# An antibody Fv around a transposase glutamate

One glutamate, set in a helix, is touched by loops from both chains of the antibody studied here. It belongs to the target, an IS3/IS911 family transposase protein from Cellulosilyticum. All the structures and outcomes that follow are computed, and none has been measured.

Target sequence: MYNKYSEQMKEETAIYILESGKSITIASKELEINVNTACRWINKYKKKHGIISNENKPASSDEMQDKIKDLEKQLKARDREITHHKKQLENEQEKVEILKKSLLIFMEPHA

Starting Fv: VH: QVQLQQPGSELVRPGASVKLSCKASGYTDGPYFAHWVKQRPGQGLEWIGNIFSFDGQINYNEKFKRKATLTVDTSSNTAYMELSSLTSEDSAVYFCTVVVGLYWGQGTSVTVSS VL: DVVMTQTPLSLPVSLGDQASISCRSSQSLLDSDGNASIHWYLQKPGQSPKLLIYKVSNRVSGVPDRFSGSGSGTDFTLKISRVEAEDLGVYFCSQLINFIQTFGGGTKLEIK

Here is the predicted structure of the unmutated complex.
């Protein structure tokens, strides 16, 4: 239970989340840390090591066009993943329902 | 800044074990995940596993789970990888790397002599 | 599990050309926040790999802006807008999912 965080705790948390490959949202929830707080710690750690994002740099025309195309691809990929996961969830729910019905049939007494 | 020191080479006999070291030094005194990567001559990179220096959590590539044993000594800031039952397939350069691949050791060339 | 496929295996170029290297994963690398932990490295002969791009598109400090990364889902690309002699070597992509790392097979960037 932490009422306040030491600098060492902040850094170890940032490292753990970065090296996990998990989303910050999921990792921070598992660690019971506010997502915005976790983001600040991760960004401080990245800055310490020179892992700098290009989001604030003015982009050239070519870089801007590439970024727009990349964002469009990301949106399209996320839409496909959402559709895929919804279908998978639906299929798994259906499998569970079939198994439940099958189990009930086998468990019914025969007199 | 952060520097990873590895011995340059190790010559070992088939069937033996070797323990490779990776000493972290520089301006980062906090915990780290140390990753180990294998590269045979003229070939690509194979990830072996990692270890978190804070609590000793280990993650292995399943291919290496019975070949490699990862440890860390926090007092000396040194990560170790022990390779067991060496064969010619284990002759390679072994790198350590930390901070999501930002810092790399120079690699240790392991030669398993027949 | 996840397989990373890098193409081409060899990419001959002239100095000043644009180069494009592709990395495909066998399953989506997008996490629940829409991010992907895919990184790009350059390894010159006899040297350790050097990190160029982390998390798809973020250049590491000191990496020239002629390097750019893009992509999403299963397809990721590293572009070099004007190849210089110092850019020659083998490029690797890697991905990180639940603490497990996987490297692509590499792409050798070389002079025609």

Residues are numbered sequentially along each chain, not by an antibody convention. The glutamate is target E19. It hydrogen-bonds to heavy-chain H35 and the backbone of heavy-chain V100, while heavy-chain F33 and light-chain L96 and F99 lie against it. Nearby, CDR-L1 meets target S23 to T25, and CDR-H3 and CDR-L2 cover the stretch from target Y45 onward.

Each variant is compared with the template, the best design up to that point.

## 1. Light-chain N98→L

With N98→L in CDR-L3, predicted affinity is lower. The asparagine holds target S20 through a hydrogen bond between their backbones. Leucine preserves that bond and adds contact with target K22, so the contacts alone do not explain the decline. A polar residue may simply suit this loop position better. The template keeps N98.

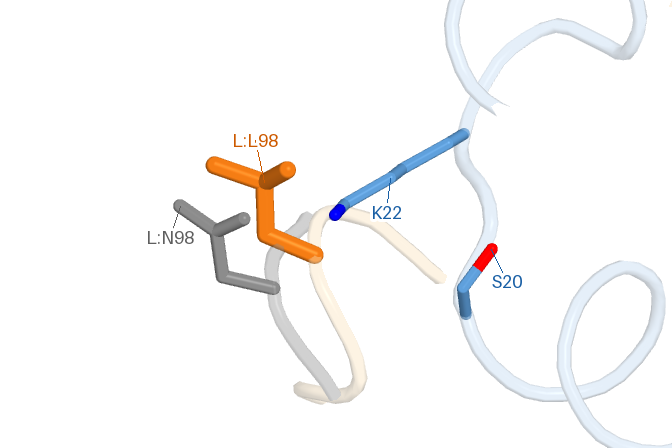
Light-chain N98→L beside target S20 and K22, with the old side chain in gray, the new one in orange and target residues in blue. In every panel, a dashed line is a polar contact in that particular model; some don't hold up in repeat predictions, and the text doesn't count them.

## 2. Light-chain S28→V

Predicted affinity decreases with S28→V in CDR-L1. Neither residue makes lasting contact with the target, and the contact gained elsewhere, between heavy-chain F33 and target I15, offers no obvious reason for a loss. The branched valine might disturb the loop's shape. Serine stays.

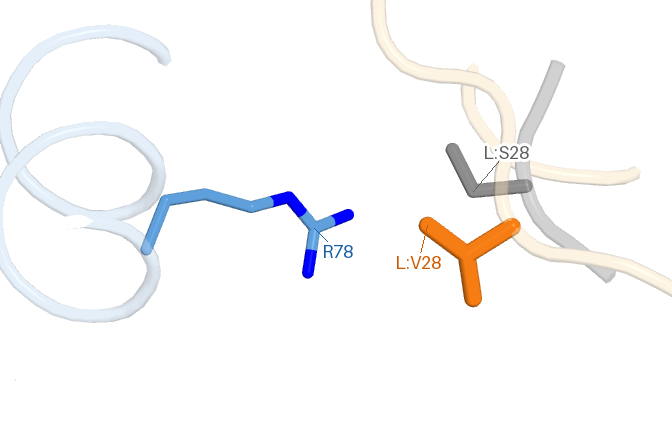
Light-chain S28→V near target R78, with the old binder laid onto the new pose.

## 3. Light-chain F99→Y

F99→Y in CDR-L3 gives a much lower predicted affinity. Phenylalanine rests against target Y16, E19 and S20, and its backbone hydrogen-bonds to that of S20. The tyrosine variant cannot be placed reliably on the target, so its contacts are unknown. An added hydroxyl can be costly if it must shed water without finding a good partner, which may be the case here. The change is dropped.

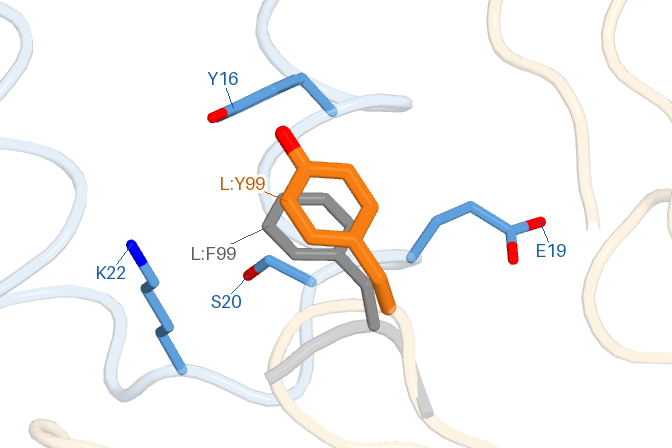
Light-chain F99→Y with target Y16, E19, S20 and K22, the variant laid onto the earlier design's pose.

## 4. Light-chain F99→H

For F99→H, predicted affinity falls steeply. Again the model finds no dependable arrangement of the complex. Histidine is aromatic but smaller and more polar than phenylalanine, which suggests that the surface formed by target Y16, E19 and S20 prefers a wholly nonpolar ring. F99 remains.

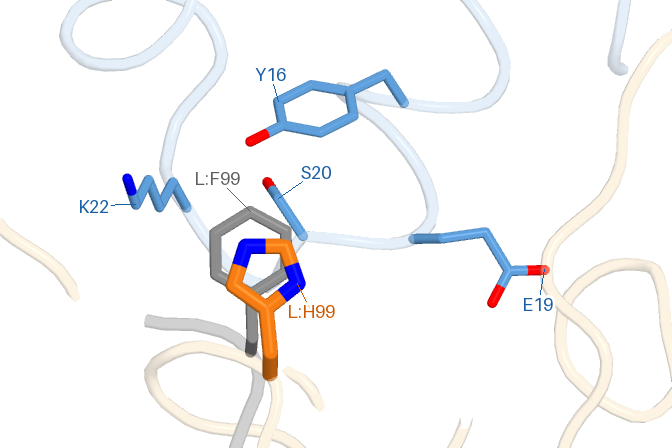
Light-chain F99→H with target Y16, E19, S20 and K22.

## 5. Heavy-chain F33→Y + light-chain S32→L + light-chain D33→E

This combination leaves predicted affinity far lower, with a binding geometry too uncertain to interpret. In the template, heavy-chain F33 lies on target Y16 and E19. Light-chain S32 hydrogen-bonds to target S23, and light-chain D33 to the backbone of target I24 and to T25.

Leucine lacks the serine hydroxyl, glutamate moves the carboxylate outward, and tyrosine adds polarity beside target E19. Any of these could be responsible, and none is kept.

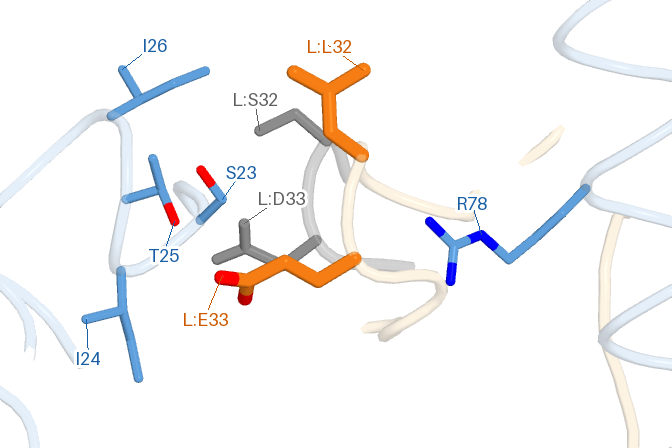
Light-chain D33→E and S32→L with target S23, I24, T25, I26 and R78, the variant laid onto the earlier design's pose.

## 6. Heavy-chain V99→F

V99→F in CDR-H3 lowers predicted affinity. The compact valine fits against target Y45 and H49, whereas the phenylalanine variant has no trustworthy placement. Crowding by the larger ring is a plausible cause, though it cannot be confirmed. The template is unchanged.

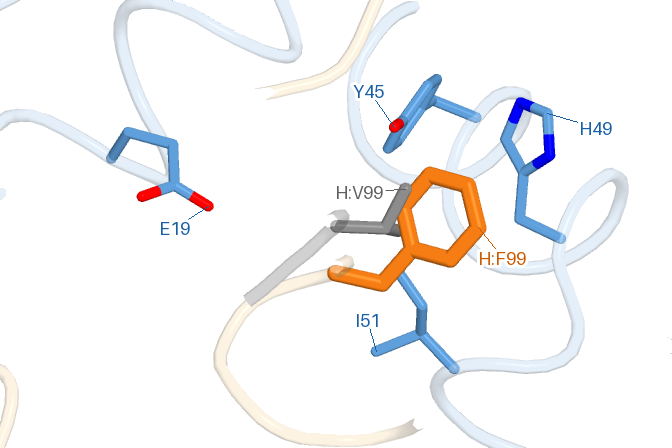
Heavy-chain V99→F with target E19, Y45, H49 and I51.

## 7. Light-chain R59→Y

With R59→Y in CDR-L2, predicted affinity is higher. Arginine puts a positive charge close to target K57. Tyrosine removes that pairing, lies against target N54 and forms a backbone-to-backbone hydrogen bond with target I52. Relief of repulsion probably helps the loop settle.

Farther away, heavy-chain F33 gains contact with target I15 and light-chain L30 with target L71, while heavy-chain V100 loses target L18. This variant becomes the template.

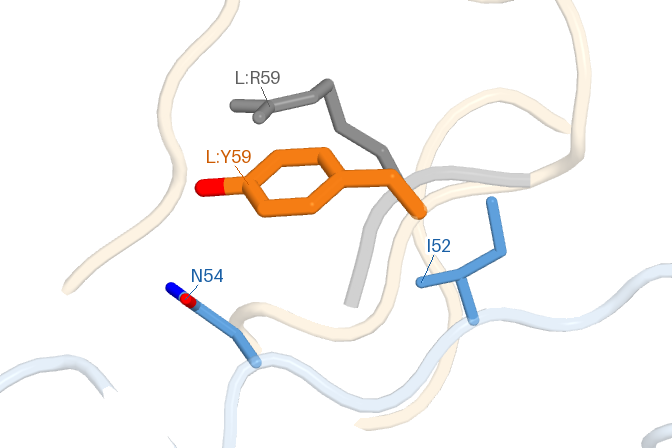
Light-chain R59→Y with target I52 and N54, the old binder laid onto the new pose.

## 8. Light-chain S57→Y

Predicted affinity is about the same after S57→Y in CDR-L2. Serine only grazes target N54, while the tyrosine's backbone hydrogen-bonds to the backbone of that residue. The ring apparently finds room but adds little, and the change is not adopted here.

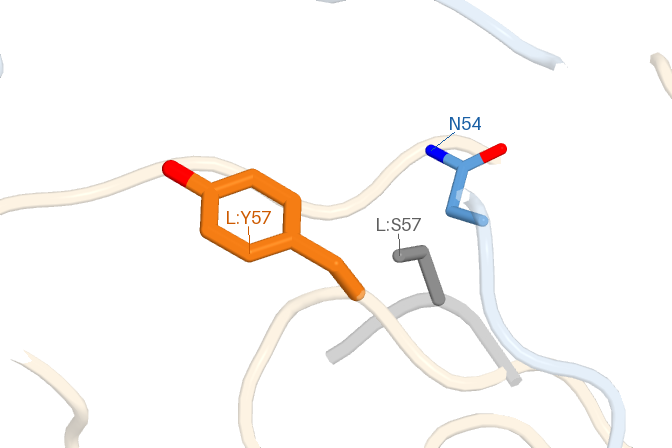
Light-chain S57→Y beside target N54.

## 9. Light-chain D31→Y

D31→Y in CDR-L1 results in lower predicted affinity. Aspartate sits against target S23, whereas tyrosine contacts target I26 instead. Light-chain S32 loses its hydrogen bond to target S23, and light-chain L30 leaves target L71. The bulky ring seems to gain its nonpolar contact at its neighbors' expense. D31 is retained.

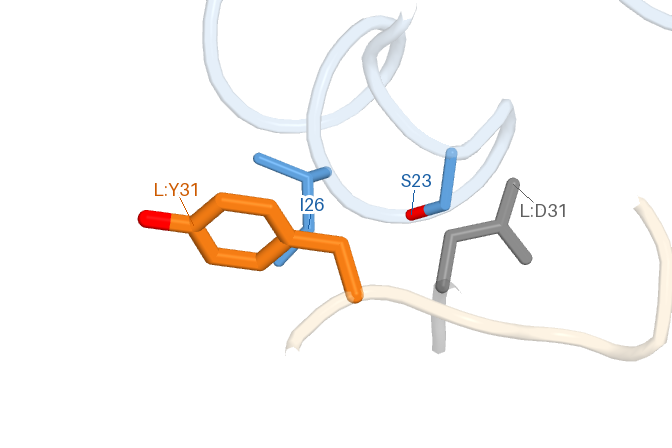
Light-chain D31→Y with target S23 and I26, the old binder laid onto the new pose.

## 10. Light-chain L30→I

L30→I in CDR-L1 leaves predicted affinity essentially unchanged. Leucine touches target L71, while its isomer only brushes target D70 and Q74. The contact with L71 therefore appears to matter little. The template keeps leucine.

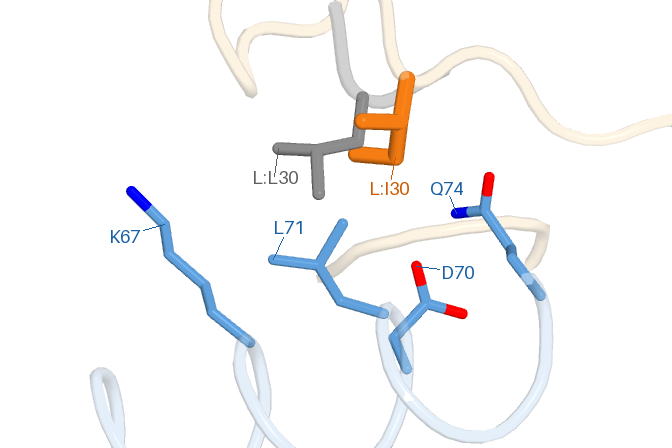
Light-chain L30→I with target K67, D70, L71 and Q74.

## 11. Light-chain N58→D

Predicted affinity increases with N58→D in CDR-L2. Asparagine hydrogen-bonds to target S53 and to the backbone of target N54. Aspartate gives up the bond to S53 but still touches that residue and keeps the bond to N54. It also contacts target I52 and forms a salt bridge with target K46.

The side chains are nearly the same size, so the complementary charge is the likeliest source of the gain. Elsewhere, heavy-chain V100 regains target L18, light-chain Y54 loses it, and light-chain L30 parts from target L71. D58 joins Y59 in the template.

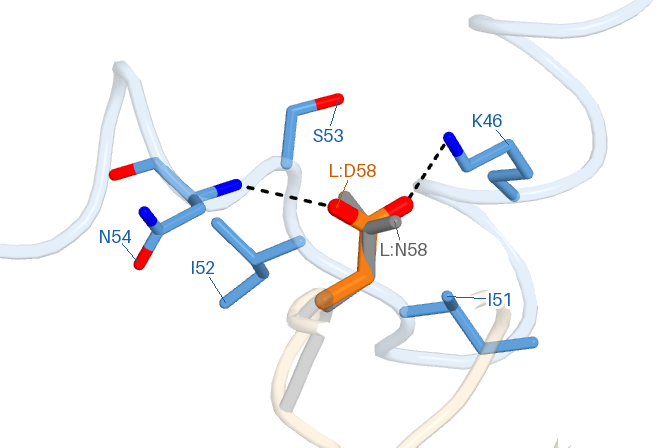
Light-chain N58→D with target K46, I51, I52, S53 and N54, the old binder laid onto the new pose.

## 12. Light-chain I38→L + S57→Y + L96→N

Together, these changes yield a higher predicted affinity. In CDR-L3, L96 lies against target E19, S20 and G21, and its replacement asparagine hydrogen-bonds to the backbone of target L18 and E19. An amide is well suited to the backbone groups left exposed where a helix gives way to a loop. Further hydrogen bonds appear nearby, from light-chain S37 to the backbone of target G21 and from light-chain Y54 to that of target L18. Heavy-chain H35 also lies more closely against target E19.

Light-chain Y57 keeps the serine's contact with target N54 and reaches target E63, while position 38 has no persistent target contact as either residue. Heavy-chain V99 loses target Y45, and light-chain D58 loses target I52.

The polar network is an attractive explanation, especially as S57→Y was neutral on an earlier template, but this variant cannot apportion the credit. All three changes are carried forward.

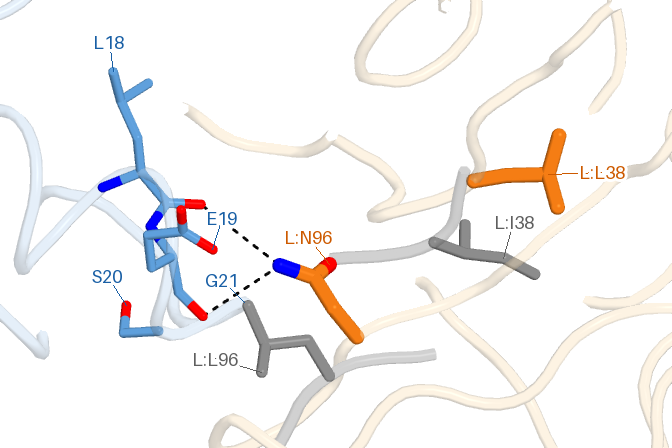
Light-chain L96→N and I38→L with target L18, E19, S20 and G21.

## 13. Light-chain D31→L + S61→T + F99→I

Predicted affinity decreases sharply for this set. L31 still touches target S23, and T61 keeps the serine's contacts with target G50 while adding a hydrogen bond to its backbone. I99, however, only skims target S20, without the phenylalanine's backbone bond or its contact with target Y16 and E19.

Heavy-chain F52 also leaves target Y16, heavy-chain H35 loosens against target E19, and light-chain D33 loses its bond to the backbone of target T25. Heavy-chain D29 gains contact with target Y45. Loss of the ring at 99 is the leading suspect, though it is not tested alone. The set is discarded.

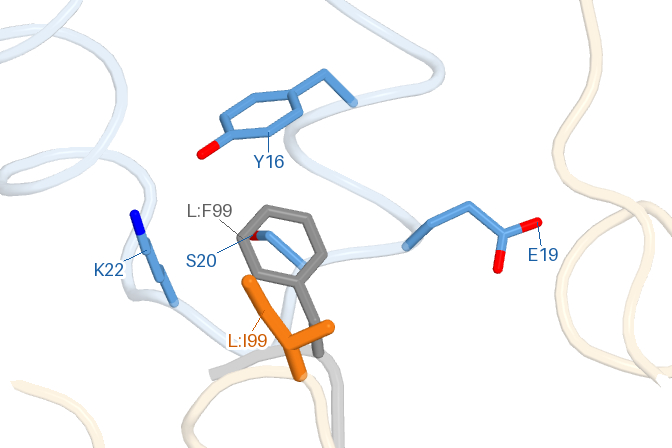
Light-chain F99→I with target Y16, E19, S20 and K22.

## 14. Heavy-chain F52→Y + light-chain Y59→L + light-chain F99→Y

Here predicted affinity is much lower. Heavy-chain F52 rests on target Y16, but tyrosine makes only glancing contact with target E12 and I15. Light-chain L59 keeps the backbone bond to target I52 but lacks the tyrosine's contact with target K57 and its hydrogen bond to target E63. Light-chain Y57 and D58 pick up nearby contacts.

Light-chain Y99 retains the phenylalanine's contacts, so a tyrosine can physically fit. Yet the bonds from light-chain S37 and Y54 to the target backbone vanish, and heavy-chain H35 sits less closely against target E19. A hydroxyl may unsettle this neighborhood, but the loss cannot be assigned to one change. The template stands.

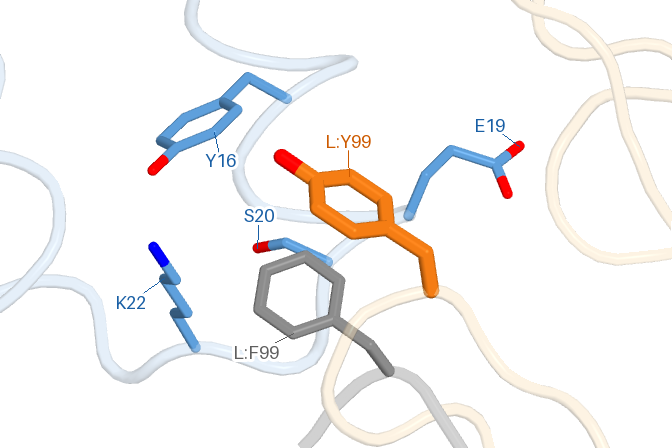
Light-chain F99→Y with target Y16, E19, S20 and K22.

## 15. Heavy-chain G56→R

G56→R in CDR-H2 makes no appreciable difference to predicted affinity. Neither residue steadily engages the target, so the new charge presumably has no partner there. Heavy-chain D29 gains contact with target Y45, and light-chain Y59 loses target K57. Glycine is kept.

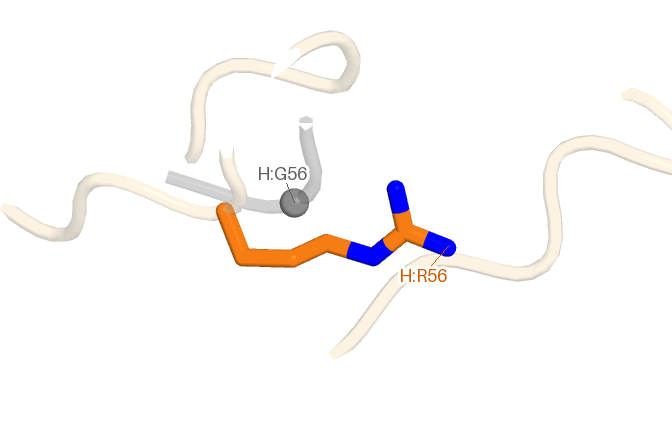
Heavy-chain G56→R, with no target residue close enough to be drawn.

## The resulting design

The best design overall is variant 12, which carries light-chain I38→L + S57→Y + N58→D + R59→Y + L96→N and the original heavy chain. Its predicted affinity is far higher than that of the starting Fv, and its interface is modelled with confidence.

Final Fv: VH: QVQLQQPGSELVRPGASVKLSCKASGYTDGPYFAHWVKQRPGQGLEWIGNIFSFDGQINYNEKFKRKATLTVDTSSNTAYMELSSLTSEDSAVYFCTVVVGLYWGQGTSVTVSS VL: DVVMTQTPLSLPVSLGDQASISCRSSQSLLDSDGNASLHWYLQKPGQSPKLLIYKVYDYVSGVPDRFSGSGSGTDFTLKISRVEAEDLGVYFCSQNINFIQTFGGGTKLEIK

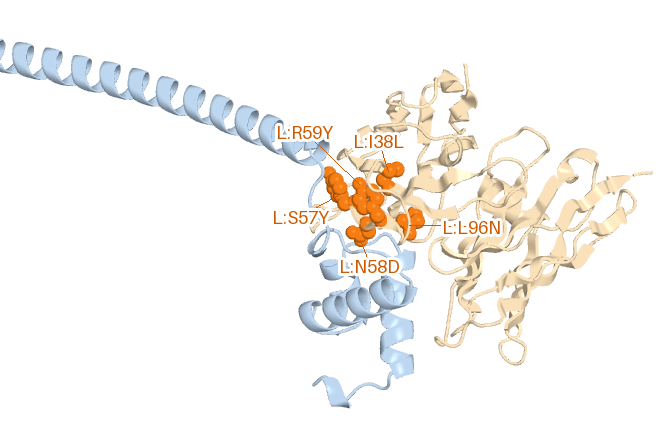
The whole final complex, with the target in pale blue, the binder in pale orange and side chains that differ from the start as orange spheres.

## What the target asks of a binder

Around target Y16, E19 and S20, the predictions favor nonpolar aromatic rings, above all light-chain F99. Heavy-chain F33 and F52 belong to the same patch, although their replacements were tested only in combinations. Polar partners complete it: heavy-chain H35 for target E19, light-chain N98 beside target S20 and, with less certain individual credit, light-chain N96, S37 and Y54 for the neighboring backbone.

Along CDR-L2, the predictions favor an acid at light-chain 58 to meet target K46, and tyrosine over arginine at 59, near target K57 and E63. They also favor compact residues at heavy-chain V99, beside target H49, and short polar ones at light-chain 31 to 33, facing target S23 to T25.

The changes to avoid, by these models, are replacing light-chain F99, putting bulky rings at heavy-chain 99 or light-chain 31, and placing a positive charge beside target K57. Changes at positions that make no steady contact with the target bring no predicted gain when made alone.